# Mutations in a nanobody modelled against a NUDIX hydrolase

The target is a NUDIX hydrolase from a Leptospiraceae bacterium.

Target sequence: MAPGFFQITLKVFLVNADRDLLVLRDAKQQCGDLPGGRLDPGEIYQPFTRSIERELREELGTRWKYRLIDTQQPCFVFPHFIQESDSEALGLAFRAEYLSGDLTLSDEHDRMEWVSLSDYDPRGYFPAYLVDAVLEFQKSYASGLRNGYEAD

Starting nanobody, numbered sequentially along the chain: QVQLVESGGGLVQTGDSLRLSCAASGRTSDINFMGWFRQAPGKERELVAAISWFNGYTYYADFAKGRFTISRDNAKNMLYLRMSSLKPEDTAVYYCAATDSFGIKSLEKGKSYWGQGTQVTVSS

All structures and binding outcomes here are computer predictions rather than measurements.

(1) G103N and K109R alter the binder's CDR3, where G103 grazes target Y120 and K109 grazes target D119. The predicted call is better, and this mutant becomes the parent. N103 packs against Y120 and R109 forms a salt bridge with D119. Binder S101 gains a hydrogen bond to target E113, while binder F102 loses its backbone hydrogen bond to Y120. Turning two marginal contacts into firm ones probably explains the gain, though their shares cannot be separated.

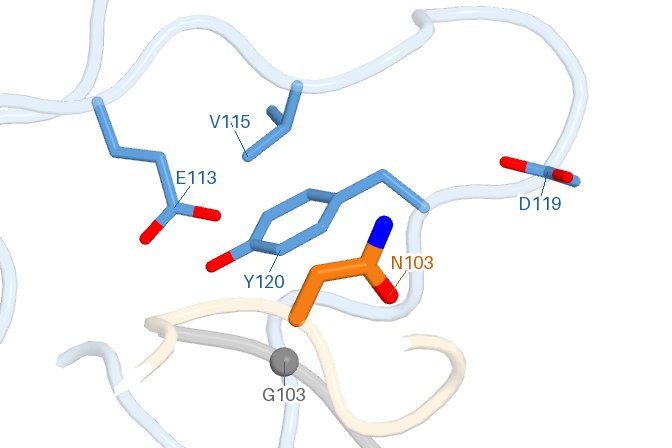
G103N near target E113, V115, D119 and Y120, with the old side chain gray, the new one orange and target residues blue. Each close-up shows one of several predicted models, with close polar atoms joined by dashes; the discussion ignores those that don't recur across predictions.

(2) D30E changes a CDR1 residue salt-bridged to target R25, and K105L a CDR3 residue that skims target D119. The computed verdict is a gain, and both mutations are carried forward. E30 keeps the bridge and L105 packs on D119. Binder F102 recovers its bond to target Y120 and binder N32 gains contact with target Y125, although binder Y57 leaves target G124. Glutamate's longer reach, leucine's packing or both may be responsible.

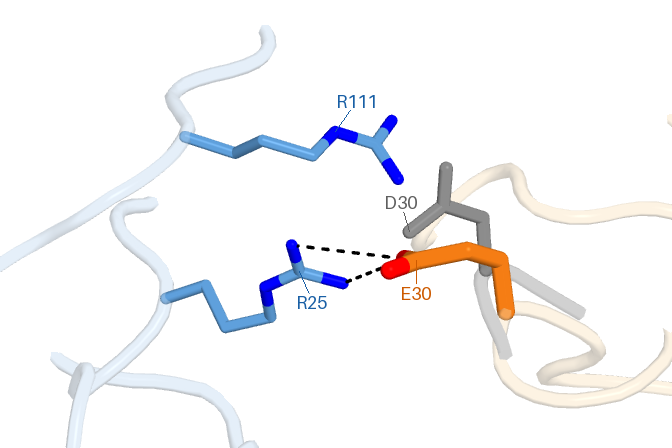
D30E beside target R25 and R111.

(3) F54L replaces a CDR2 ring lying against target C31 and Y125, and N103R replaces the asparagine on target Y120. The pair greatly weakens the predicted interaction, so the parent stays. No reliable binding pose emerges. Leucine may cover the surface less well than a flat ring, or arginine may be too large for its site.

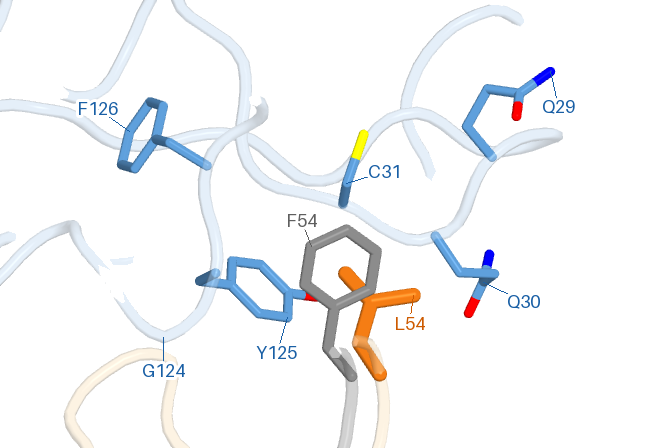
F54L with target Q29, Q30, C31 and G124 to F126.

(4) E30N neutralizes the binder's partner for target R25, and N103G restores glycine opposite target Y120. This mutant is predicted to be worse and is dropped. Both new residues make only glancing contact. Binder S101, L105 and Y59 lose their contacts with target E113, D119 and D121, respectively, while binder Y57 and I104 pick up D121 and Y57 regains target G124. These additions apparently cannot offset the lost salt bridge and packing.

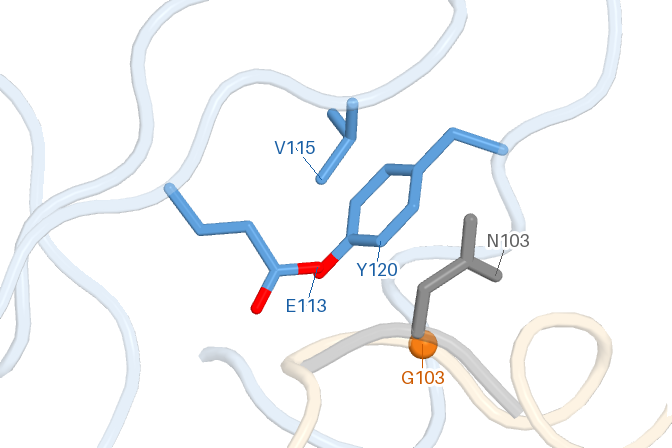
N103G with target E113, V115 and Y120.

(5) Y57D changes a CDR2 tyrosine that packs on and hydrogen-bonds to target R123, while S106N changes a CDR3 serine at the fringe of target E113. The modelled verdict is a large loss, and the parent is retained. The mutant cannot be placed with confidence. Aspartate complements arginine in charge but lacks tyrosine's reach and broad face, which may matter more here; N106 could also contribute.

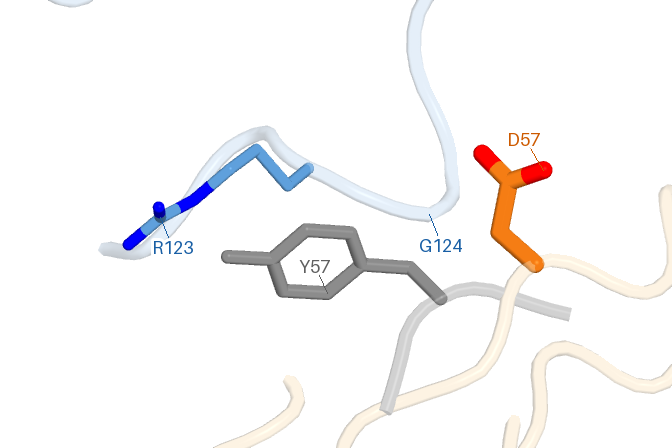
Y57D beside target R123 and G124.

(6) F54Y adds a hydroxyl to the binder ring resting on target C31 and Y125. It strengthens the predicted interaction, and the mutant becomes the parent. Y54 packs on the same two residues, so the contacts do not explain the improvement. Together with mutant 3, it suggests that an aromatic ring suits this site.

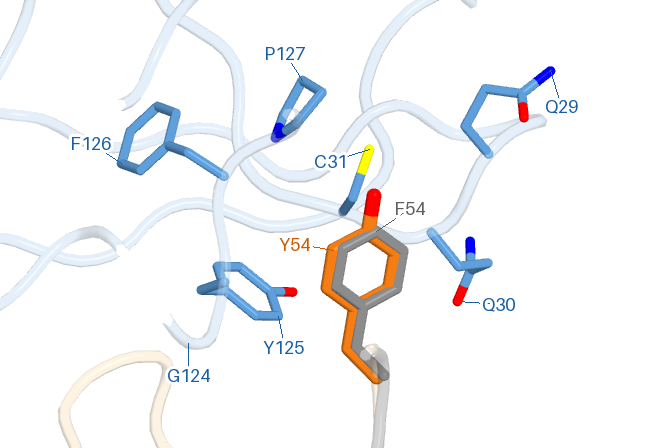
F54Y with target Q29, Q30, C31 and G124 to P127.

(7) E30Y replaces a glutamate that, in the current parent, bridges both target R25 and R111. N55L replaces a CDR2 asparagine that hydrogen-bonds to the backbone of target R123 and packs on target G124. The predicted call is much worse, and neither is kept. No dependable pose is found. Tyrosine lacks the charge for salt bridges and leucine's side chain cannot hydrogen-bond, so either could be the cause.

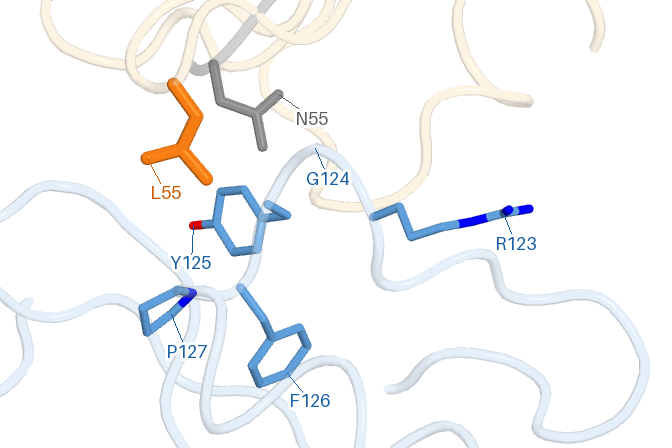
N55L against target R123 to P127.

(8) N32L alters a CDR1 residue packed on target Y125, and L105D alters the leucine on target D119. The computed verdict is a loss, leaving the parent in place. L32 still packs on Y125, but D105 only brushes D119, and binder R109 loses its salt bridge to that residue. Repulsion between the two aspartates is a likely reason, although L32 is not tested alone.

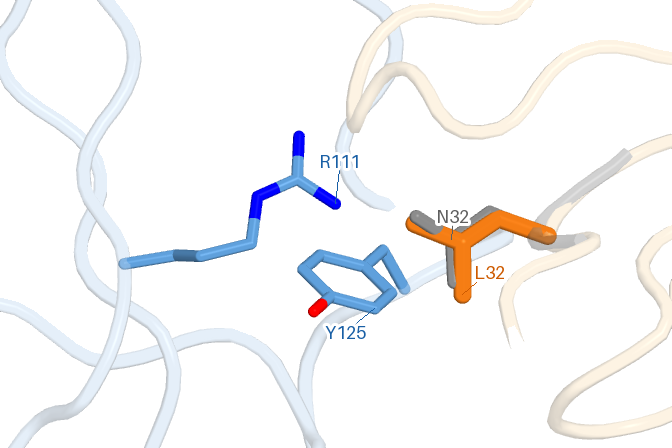
N32L with target R111 and Y125.

(9) N55L, at the binder's contact with target R123 and G124, is now paired with N103L, at its contact with target Y120. The predicted interaction weakens sharply, and the mutant is discarded. Its pose is unresolved. Both mutations exchange an amide for a hydrocarbon of similar size, suggesting that polarity matters at one or both sites. The parallel with mutant 7 casts suspicion on N55L without isolating it.

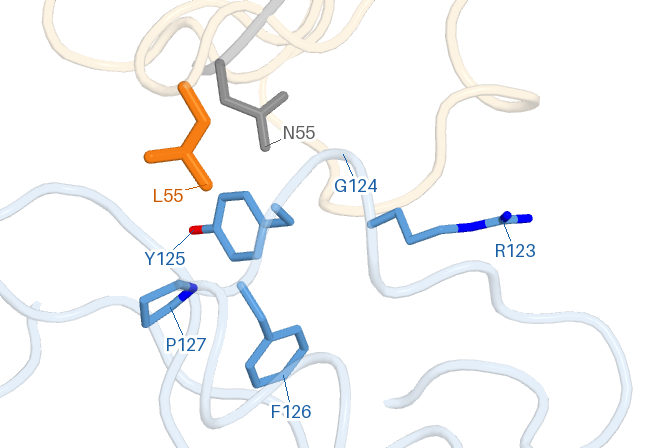
N55L alongside target R123, G124, Y125, F126 and P127.

(10) D100Q changes a CDR3 residue whose backbone hydrogen-bonds to target R111, and S106Y enlarges the serine bordering target E113. The prediction is far worse, so the parent stands. Q100 keeps the backbone bond and Y106 makes little contact, but bonds from binder Y59 to the target G124 backbone and from the binder F102 backbone to target Y120 disappear. The local contacts explain little; a shift in the loop is one possibility.

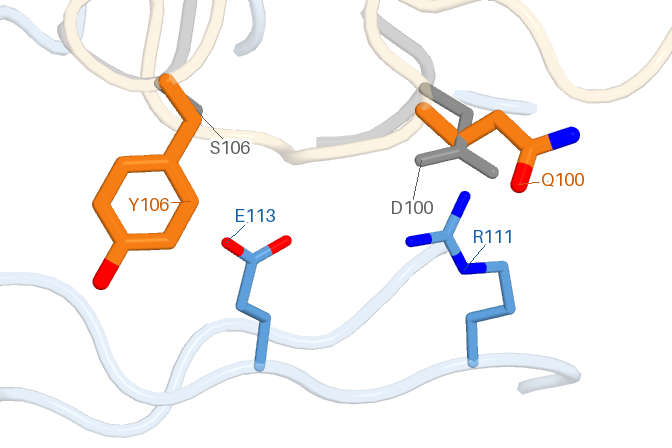
D100Q and S106Y with target R111 and E113.

(11) S101A removes the binder hydroxyl bonded to target E113. F102N replaces the CDR3 ring nestled among target V23, L24, R25, R111, M112, E113 and Y125, at a residue whose backbone also bonds to E113 and Y120. The modelled verdict is a heavy loss, and both are rejected. No credible pose remains. A small polar amide probably cannot fill this pocket, and the missing serine bond may add to the cost.

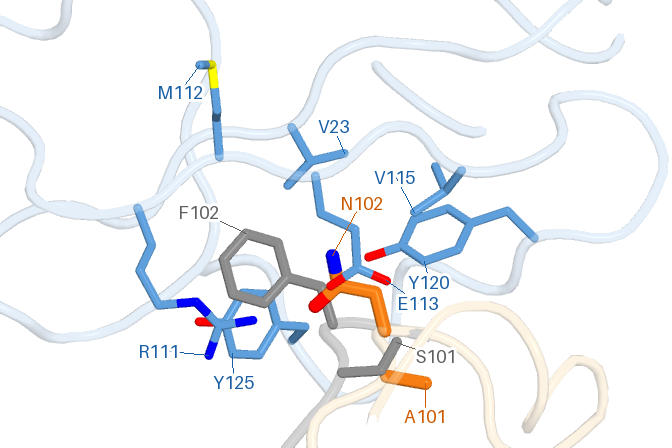
F102N and S101A laid onto the parent's pose, with target V23, R111, M112, E113, V115, Y120 and Y125.

(12) F102Y adds a hydroxyl to the same binder ring, in the pocket that includes target V23, M112 and Y125. This alone greatly weakens the predicted interaction, and the parent is kept. The model finds no convincing placement. The pocket probably lacks either room or a bonding partner for the hydroxyl, in contrast to the site around binder position 54.

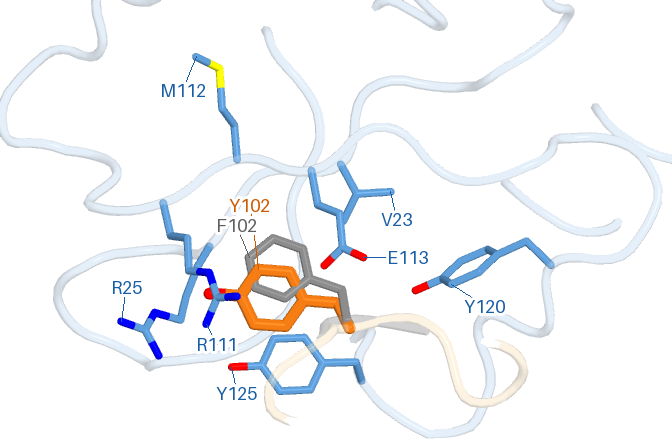
F102Y among target V23, R25, R111, M112, E113, Y120 and Y125.

(13) Y57R replaces the tyrosine on target R123, and S106D the serine near target E113. The computed call is worse, and the mutant is set aside. R57 still packs on R123, and binder Y59 gains a hydrogen bond to target D121. However, R57 and D106 each sit close to a target residue of their own charge, so repulsion plausibly accounts for the decline.

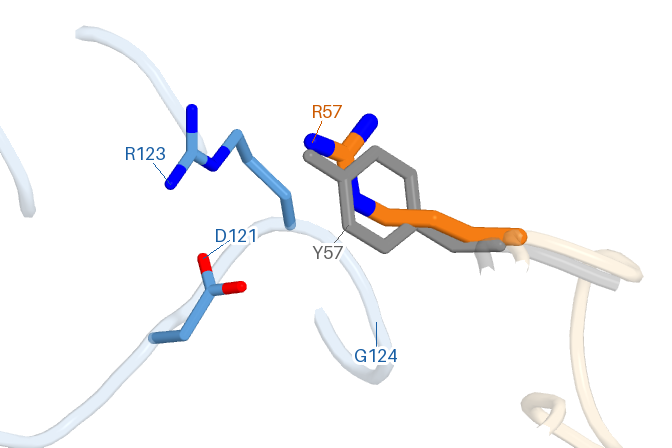
Y57R with target D121, R123 and G124.

(14) S52Q and N55D alter two CDR2 residues that pack on target G124 and hydrogen-bond to the target backbone, at G124 and R123 respectively. The predicted verdict is a large loss, and the parent is unchanged. The mutant has no trustworthy pose. Glutamine may be too long for this close approach, and aspartate, like leucine, lacks asparagine's side-chain hydrogen-bond donor.

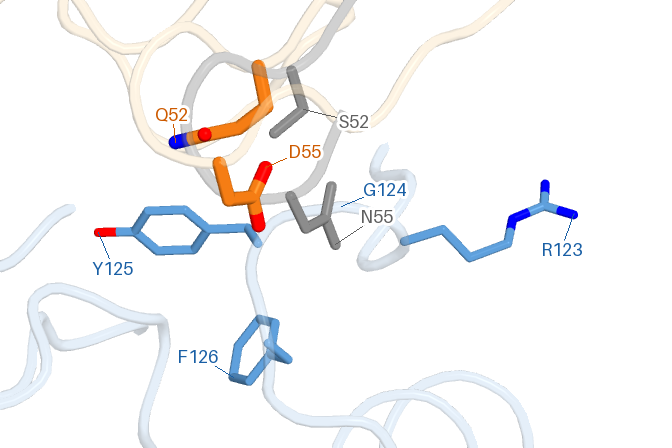
N55D and S52Q against target R123 to F126.

(15) L105P replaces the leucine on target D119, and S106A trims the serine near target E113. Together they markedly weaken the predicted interaction and are not adopted. Neither new residue holds a stable target contact. Binder E30 loses both salt bridges and binder F102 its bond to target Y120, while binder Y57 regains target G124. Proline restricts the backbone and may reshape CDR3 enough to shift the whole nanobody.

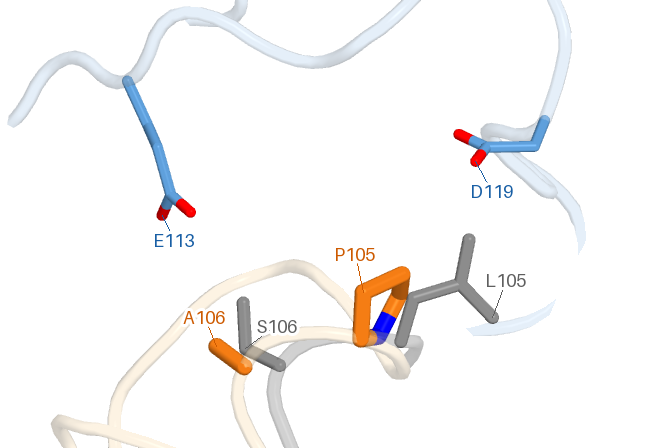
L105P and S106A with target E113 and D119.

The best design overall is mutant 6, which carries D30E, F54Y, G103N, K105L and K109R. It is predicted to bind far better than the starting nanobody, with moderate confidence in the modelled interface.

Final sequence: QVQLVESGGGLVQTGDSLRLSCAASGRTSEINFMGWFRQAPGKERELVAAISWYNGYTYYADFAKGRFTISRDNAKNMLYLRMSSLKPEDTAVYYCAATDSFNILSLERGKSYWGQGTQVTVSS

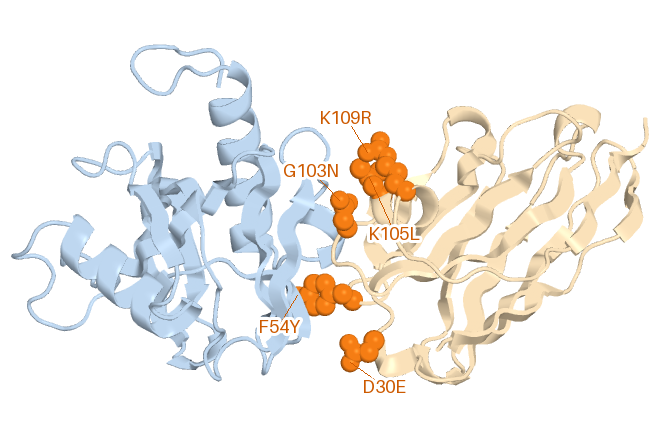
The final complex, with the target pale blue, the binder pale orange and side chains that differ from the start as orange spheres.

Against this target, the predictions favor phenylalanine at binder position 102, filling the pocket around target V23, M112 and Y125, and tyrosine at 54, against target C31 and Y125. Along target R123 and G124 they favor compact hydrogen-bonding residues, S52 and N55, beside aromatic Y57. Complementary charges flank this core, with binder E30 facing target R25 and R111, and binder R109 facing target D119. The preferred CDR3 also keeps D100 and S101 by target R111 and E113, N103 on target Y120, L105 on D119 and serine at 106, though these preferences rest on paired mutations. The clearest thing to avoid is tyrosine at 102. The predictions also disfavor like charges opposite target R123, E113 or D119, an uncharged residue at 30, loss of the amide at 55 and proline at 105.